The binder covers a patch of strands and adjoining loops on a sporulation protein from Clostridia, a surface offering both hydrophobic side chains and exposed backbone. The binder is a nanobody of 114 residues, numbered sequentially rather than by an antibody scheme.

Target: MREIVRDTALELELPAYVVYDMPHIELDGDRRILFERHHGILEYNDTRICIAARDTVVCIDGSGLRLCAMNATELSVAGEIESIVFEKRKSGG

Starting design: DVQLQESGGGLVQAGGSLRLSCAASGSIDSFLIVGWWRQAPGKEREFVARIFADGRKDLADSVKGRFTISIDSAENTLALQMNRLKPEDTAVYYCFAYNEREYWGQGTQVTVSS

A model of the two together, with the target as the first chain:
Amino acid sequence: MREIVRDTALELELPAYVVYDMPHIELDGDRRILFERHHGILEYNDTRICIAARDTVVCIDGSGLRLCAMNATELSVAGEIESIVFEKRKSGG
Amino acid sequence: DVQLQESGGGLVQAGGSLRLSCAASGSIDSFLIVGWWRQAPGKEREFVARIFADGRKDLADSVKGRFTISIDSAENTLALQMNRLKPEDTAVYYCFAYNEREYWGQGTQVTVSS
Repeated sequence: MREIVRDTALELELPAYVVYDMPHIELDGDRRILFERHHGILEYNDTRICIAARDTVVCIDGSGLRLCAMNATELSVAGEIESIVFEKRKSGG
Repeated sequence: DVQLQESGGGLVQAGGSLRLSCAASGSIDSFLIVGWWRQAPGKEREFVARIFADGRKDLADSVKGRFTISIDSAENTLALQMNRLKPEDTAVYYCFAYNEREYWGQGTQVTVSS
């Protein structure tokens, strides 16, 4: 009974990190942003950085924006952040 | 302390190809951004192509489809393959690397004649 219920729950439960692949964003005030589960950078300059995620694009506007760290899953940006905007991705196909 | 050295520039006729190479004194894979910028006479330095630390590439609209950027980790070099060159591509091309600080090469001249 217990194992059957657990196995059924596992089949019905989809791991959020697999199904949703949602970005996780942490802010240190308006000076640093940590971005987890990114799909790369779409635009990069000192006043605007746009970061892709599965279903959204996150655009950061500000001044003195610069990349501080990056790997396949995480990146961080520093600078004076003025706005953060979430836009829907319109990927065809 | 990081030194970047470009090579491969020269004179080429329109429609031709050139391959630029950039050697780095430190590991090229340690940078957050590596790339190429260029400066034509009388103009400001402009972005050409770059590779981010996650391997993704970004190219200026004016060179998309004609230029290819790549890293050779074994040779520790950054390359720019330039095809279907136009006179408008004439410029000094600079190797660029970034990790906390910007590092620039001395530049290599590319001249495209008609």

At the start, the nanobody's CDR1 lies against target Y44 and the strand from L67 to M70. CDR2 covers target Y44, M70 and the loop from H38 to I41, while CDR3 meets target L67. All structures and outcomes here are computed, and none is measured in a laboratory. Each round makes replacements in the working design, the best nanobody so far, and is judged against it.

Round 1. Binder L32 rests on target L67 through M70, A53 on target M70, and D54 on target H38 and M70. Is binding impaired by L32M+A53W+D54G?

Prediction: Yes, severely. No reliable pose emerges. Tryptophan may be too large for the space beside target M70, but its effect cannot be separated from the other two.

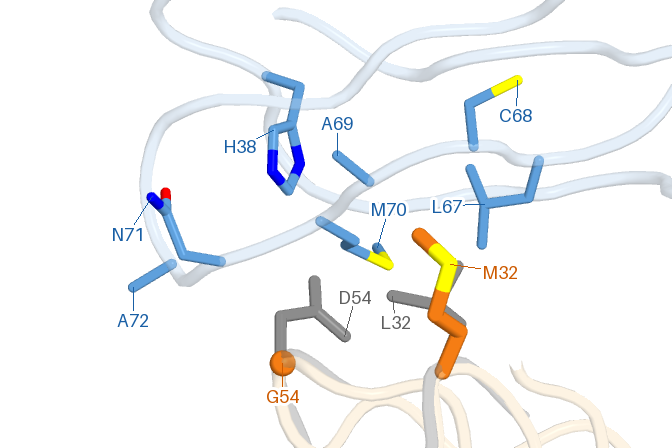
L32M and D54G on the earlier pose near target H38 and L67 to A72, with old side chains gray, new ones orange and target residues blue. Throughout, dashed lines are the polar contacts of just the one model drawn; a bond that most other predictions lack is treated as absent in the text.

Round 2. Binder D54, in CDR2, touches target H38 and M70. True or false: the D54Y variant would outperform the working design in binding.

Prediction: True, and D54Y is carried forward. The tyrosine keeps both contacts, adds target G40 and N71, and hydrogen-bonds to the backbone of target I41. Elsewhere, binder E100 gains a salt bridge to target R66 and Y98 reaches target Y44, while R50 lets go of target Y44 and I33 of target L67. The ring's wider coverage and the new salt bridge plausibly outweigh those losses.

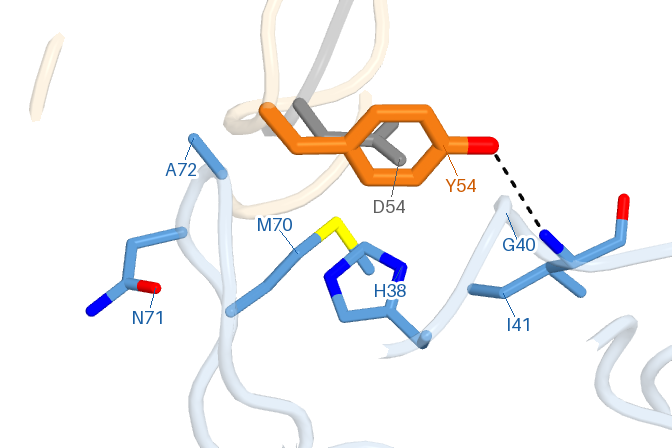
D54Y among target H38, G40, I41, M70 and N71.

Round 3. Binder Y98, in CDR3, lies against target Y44 and L67 and hydrogen-bonds to the latter's backbone. Is binding preserved, improved or reduced following Y98Q?

Prediction: Greatly reduced. The nanobody cannot be placed with confidence, suggesting that this version of the interface relies on the aromatic ring.

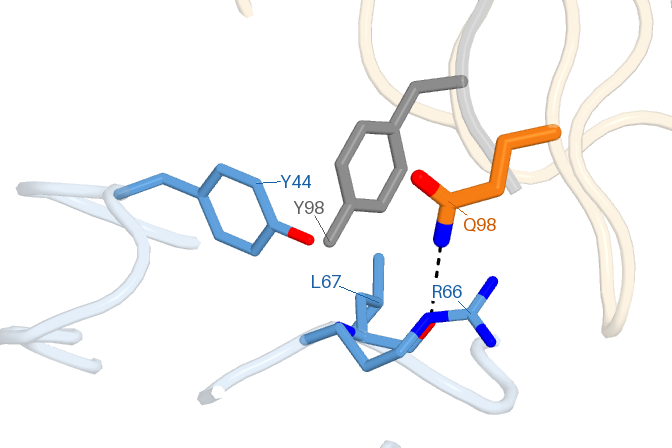
Y98Q beside target Y44, R66 and L67.

Round 4. Binder A53 touches target M70, Y54 spans both target loops, and N99 grazes target L67 and C68. Is A53F+Y54N+N99D expected to keep, gain or lose binding?

Prediction: Likely to lose a great deal. There is no dependable pose to inspect. Crowding at 53, loss of the ring at 54 and new charge at 99 are all possible causes.

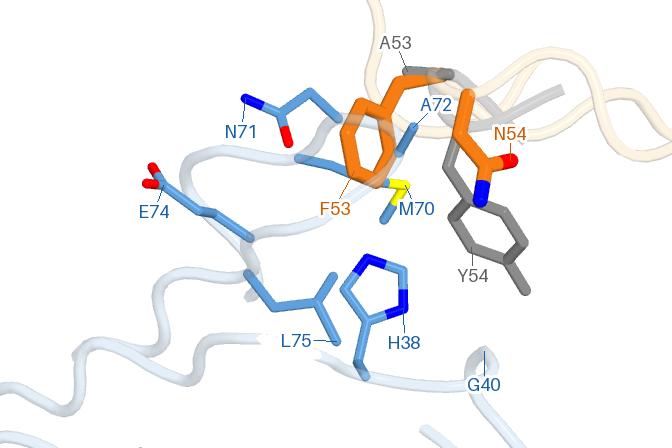
Y54N and A53F on the earlier pose, near target H38, G40, M70 and N71.

Round 5. Binder R56, in CDR2, only brushes target H39, G40 and I41. Up, down or flat: how does R56G affect binding?

Prediction: Sharply down. Glycine makes no lasting contact, and binder Y54 loses target H38, G40 and its hydrogen bond to I41, although binder I33 and R50 recover their starting contacts. The flexibility of glycine may unsettle the turn that positions Y54.

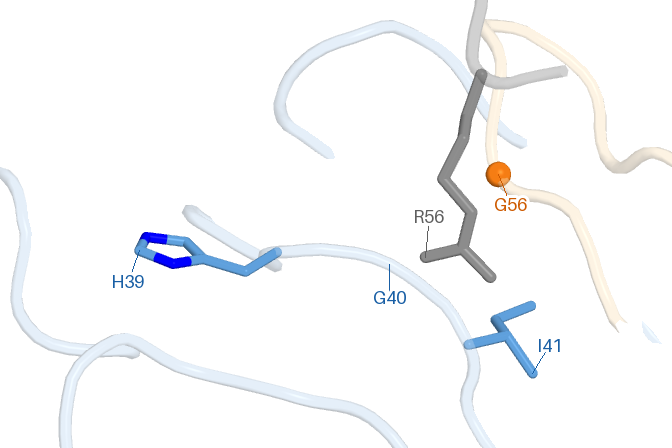
R56G beside target H39, G40 and I41.

Round 6. Binder L32 covers target L67 through M70, I33 touches target Y44, and R56 skims the target loop around G40. Is binding impaired by L32Y+I33L+R56Q?

Prediction: Yes, heavily. The pose is too uncertain to explain why, though CDR1 may need hydrophobic side chains of a particular shape.

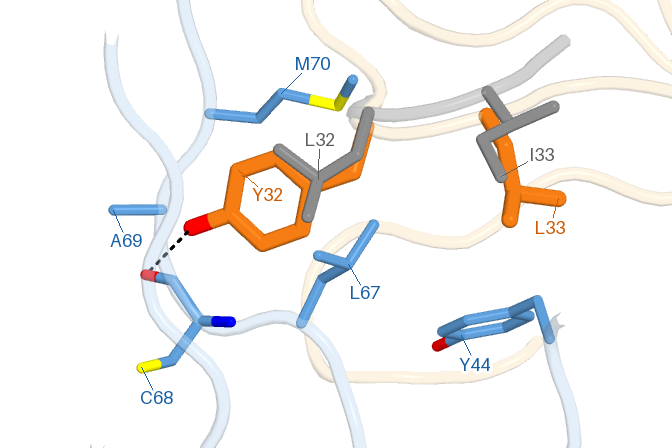
L32Y and I33L facing target Y44 and L67 to M70.

Round 7. Binder L32 sits on target L67 through M70, and Y54 hydrogen-bonds to target I41. Binder E100 contacts target C68, pairs its charge with target R66 and bonds backbone to backbone with target L67. True or false: L32I+Y54F+E100D would bind better than the working design.

Prediction: False, it would fall far short, with no credible pose. Each replacement looks conservative, but together they move a branch point, remove a hydroxyl and shorten an acid's reach, any of which could matter.

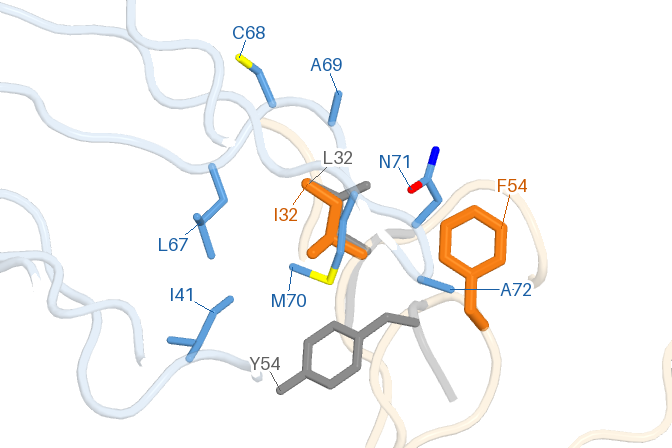
Y54F and L32I on the earlier pose, near target I41 and L67 to A72.

Round 8. Binder F52 rests on target I41 and M70, Y98 on target Y44 and L67, and E100 on target R66 and C68. Is binding preserved, improved or reduced following F52R+Y98P+E100F?

Prediction: Much reduced. No convincing complex forms. Possible reasons include a charge on a hydrophobic patch, a lost salt bridge, and a proline, which lacks a backbone NH, where CDR3 meets a target strand.

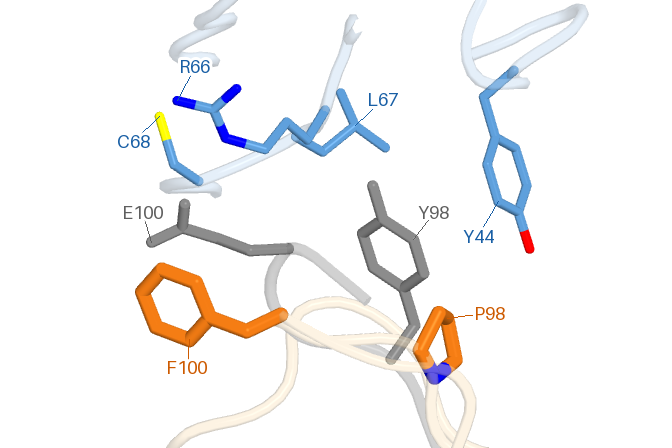
E100F and Y98P on the earlier pose, near target Y44 and R66 to C68.

Round 9. Binder R56 makes only glancing contact with target H39 through I41. Would you expect R56Y to keep, gain or lose binding?

Prediction: Likely to lose heavily. The new ring settles on target H38, G40 and M70, while binder Y54 loses the first two and binder L32 the third. It seems to compete for surface that is already covered.

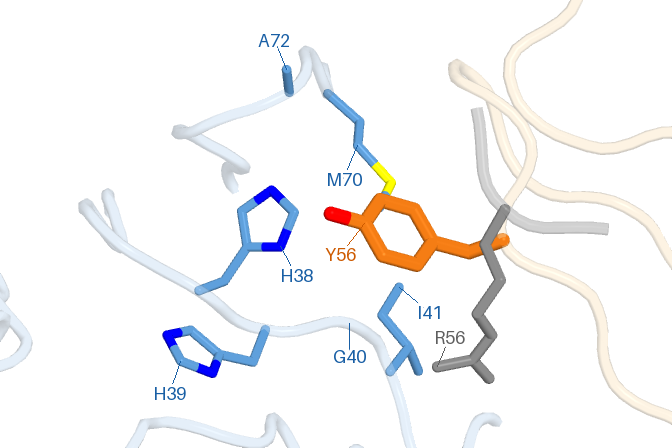
R56Y near target H38 to I41, M70 and A72.

Round 10. Binder D58, in CDR2, has no consistent contact with the target. Up, down or flat: how does D58N affect binding?

Prediction: Far down. Binder N58 hydrogen-bonds to the backbone of target I41, while Y54 loses its own bond there, leaves target H38 and G40, and touches target A72. Binder R50 and F52 regain target Y44. Binder N58 and Y54 may be competing for the same stretch of backbone.

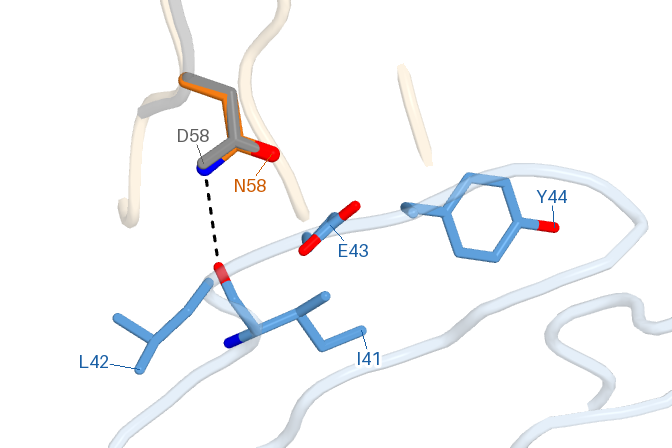
D58N near target I41 to Y44, with the old binder laid onto the new pose.

Round 11. Binder Y54 bridges the target loops, and Y98 lies on target Y44 and L67. Is binding impaired by Y54L+Y98F?

Prediction: Yes, greatly. Both hydroxyls and one ring are gone, but without a trustworthy pose the contacts cannot show which loss matters.

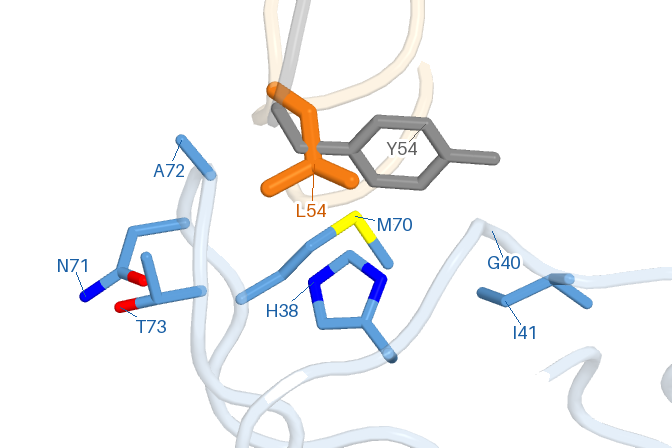
Y54L on the earlier pose, near target H38, G40, I41 and M70 to T73.

Round 12. Binder Y54 and Y98 hydrogen-bond to target I41 and L67 respectively, and R56 lightly touches target H39 through I41. True or false: Y54D+R56K+Y98Q would outperform the working design in binding.

Prediction: True, and all three are carried forward. Binder D54 touches target H38 and M70, K56 lies against target H39 and G40, and Q98 keeps the bond to the backbone of target L67. Binder I33 and R50 recover their starting contacts, while E100 loses target R66 and L67.

Y98Q alone fares badly in round 3, so the replacements at 54 and 56 evidently change what position 98 tolerates, perhaps by letting R50 anchor the nanobody again.

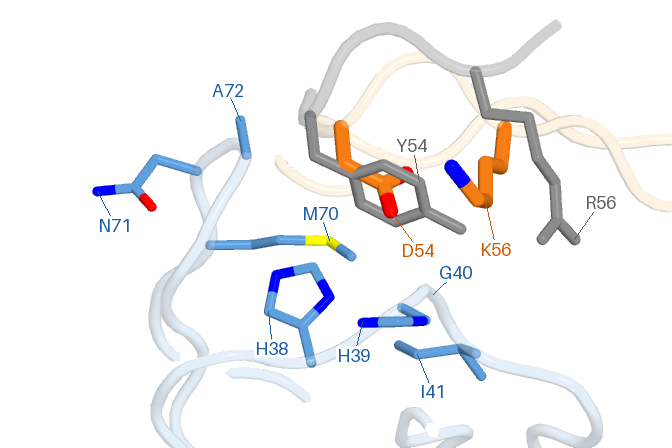
Y54D and R56K near target H38 to I41 and M70 to A72.

Round 13. Binder R50, in CDR2, leans on target Y44 and hydrogen-bonds to its backbone. Is binding preserved, improved or reduced following R50Y?

Prediction: Strongly reduced, with no reliable pose. A rigid ring probably cannot reproduce the way arginine lies along a residue and donates a hydrogen bond at its tip.

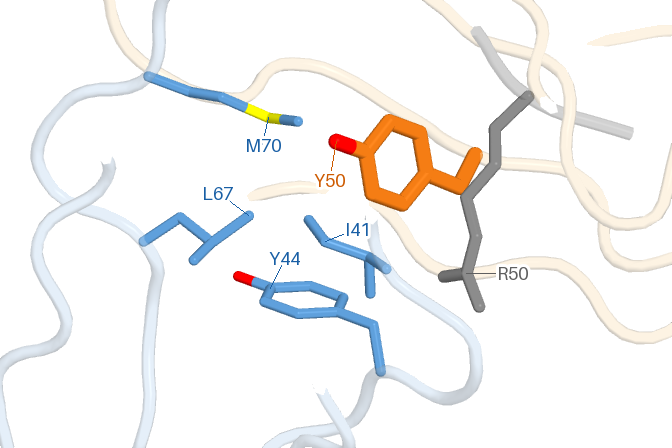
R50Y near target I41, Y44, L67 and M70.

Round 14. Binder I33 contacts target Y44 and L67, A53 meets target M70, and K56 meets target H39 and G40. Is I33M+A53Y+K56Q expected to keep, gain or lose binding?

Prediction: Likely to lose substantially, and the placement is uncertain. As in rounds 1 and 4, an aromatic residue at 53 accompanies a large loss. That suggests limited room, though none of these variants isolates it.

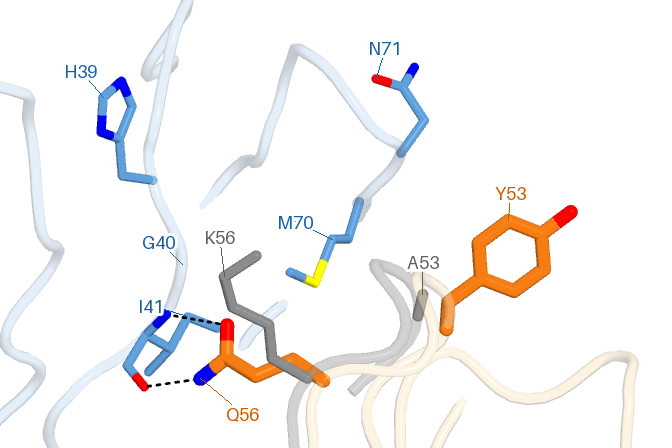
K56Q and A53Y near target H39 to I41, M70 and N71.

Round 15. Binder D58 has no stable target partner, and Q98 hydrogen-bonds to the backbone of target L67. Up, down or flat: how does D58N+Q98Y affect binding?

Prediction: Up, and both join the working design. Binder N58 bonds to the backbone of target I41, and Y98 keeps the bond to target L67 while adding packing against it. Either could supply the gain. Unlike in round 10, binder position 54 holds aspartate, which may leave target I41 free for the asparagine.

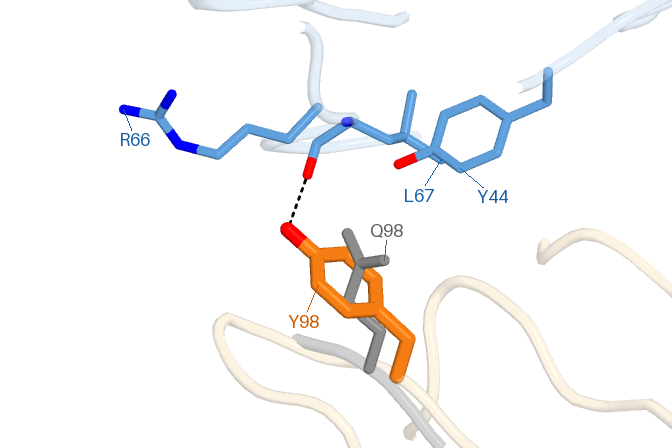
Q98Y beside target Y44, R66 and L67.

Round 16. Binder D29, in CDR1, makes no persistent contact, D54 touches target H38 and M70, and K56 touches target H39 and G40. Is binding impaired by D29S+D54M+K56T?

Prediction: Yes, by a wide margin. No clear pose is found. The CDR2 replacements are the likelier causes because they alter contacting residues, but D29S cannot be excluded.

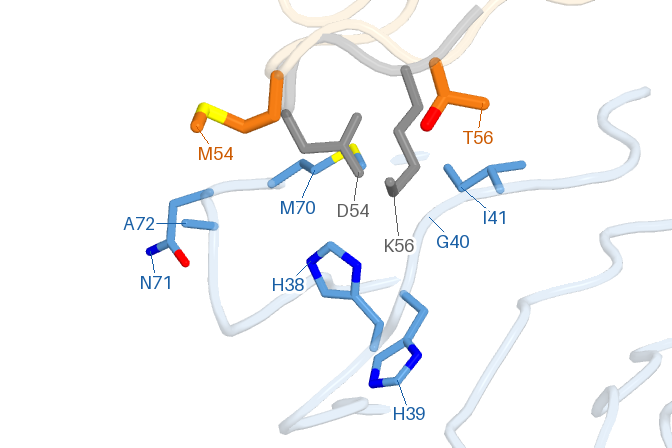
D54M and K56T near target H38 to I41 and M70 to A72.

The best design overall comes from round 15. It differs from the start by R56K+D58N, has a confidently modelled interface and is predicted to bind far better.

Final design: DVQLQESGGGLVQAGGSLRLSCAASGSIDSFLIVGWWRQAPGKEREFVARIFADGKKNLADSVKGRFTISIDSAENTLALQMNRLKPEDTAVYYCFAYNEREYWGQGTQVTVSS

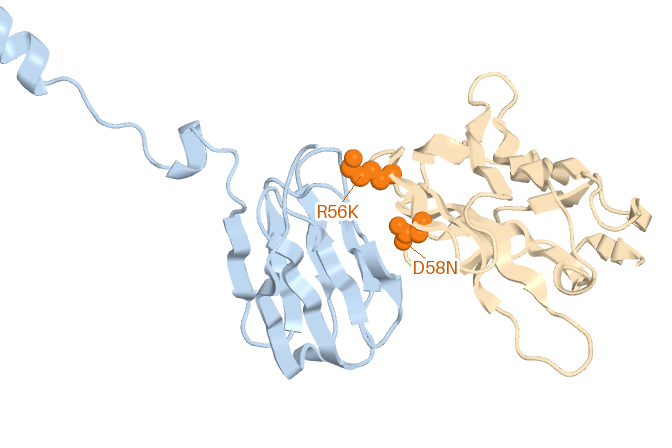
The final complex, with the target pale blue, the binder pale orange and the side chains of R56K and D58N as orange spheres.

The predictions favor a binder that covers target I41, Y44 and L67 through M70 with hydrophobic side chains: aliphatic L32 and I33, aromatic F52 and small A53. These are replaced only in combinations, so their individual requirements remain inferences. Around them, the favored residues hydrogen-bond to target backbone, with R50 reaching target Y44, N58 reaching target I41 and Y98 reaching target L67. At the target loop from H38 to G40, the preferred pairing is a short D54 with a long, flexible K56, a setting that also tolerates glutamine at 98.

The predictions argue against tyrosine at 50 and, less directly, bulky rings at 53. Tyrosine at 54 helps by itself, but fares poorly with glycine or tyrosine at 56, asparagine at 58 or glutamine at 98. On this compact surface, they favor neighboring side chains that complement one another over those that reach for the same contact.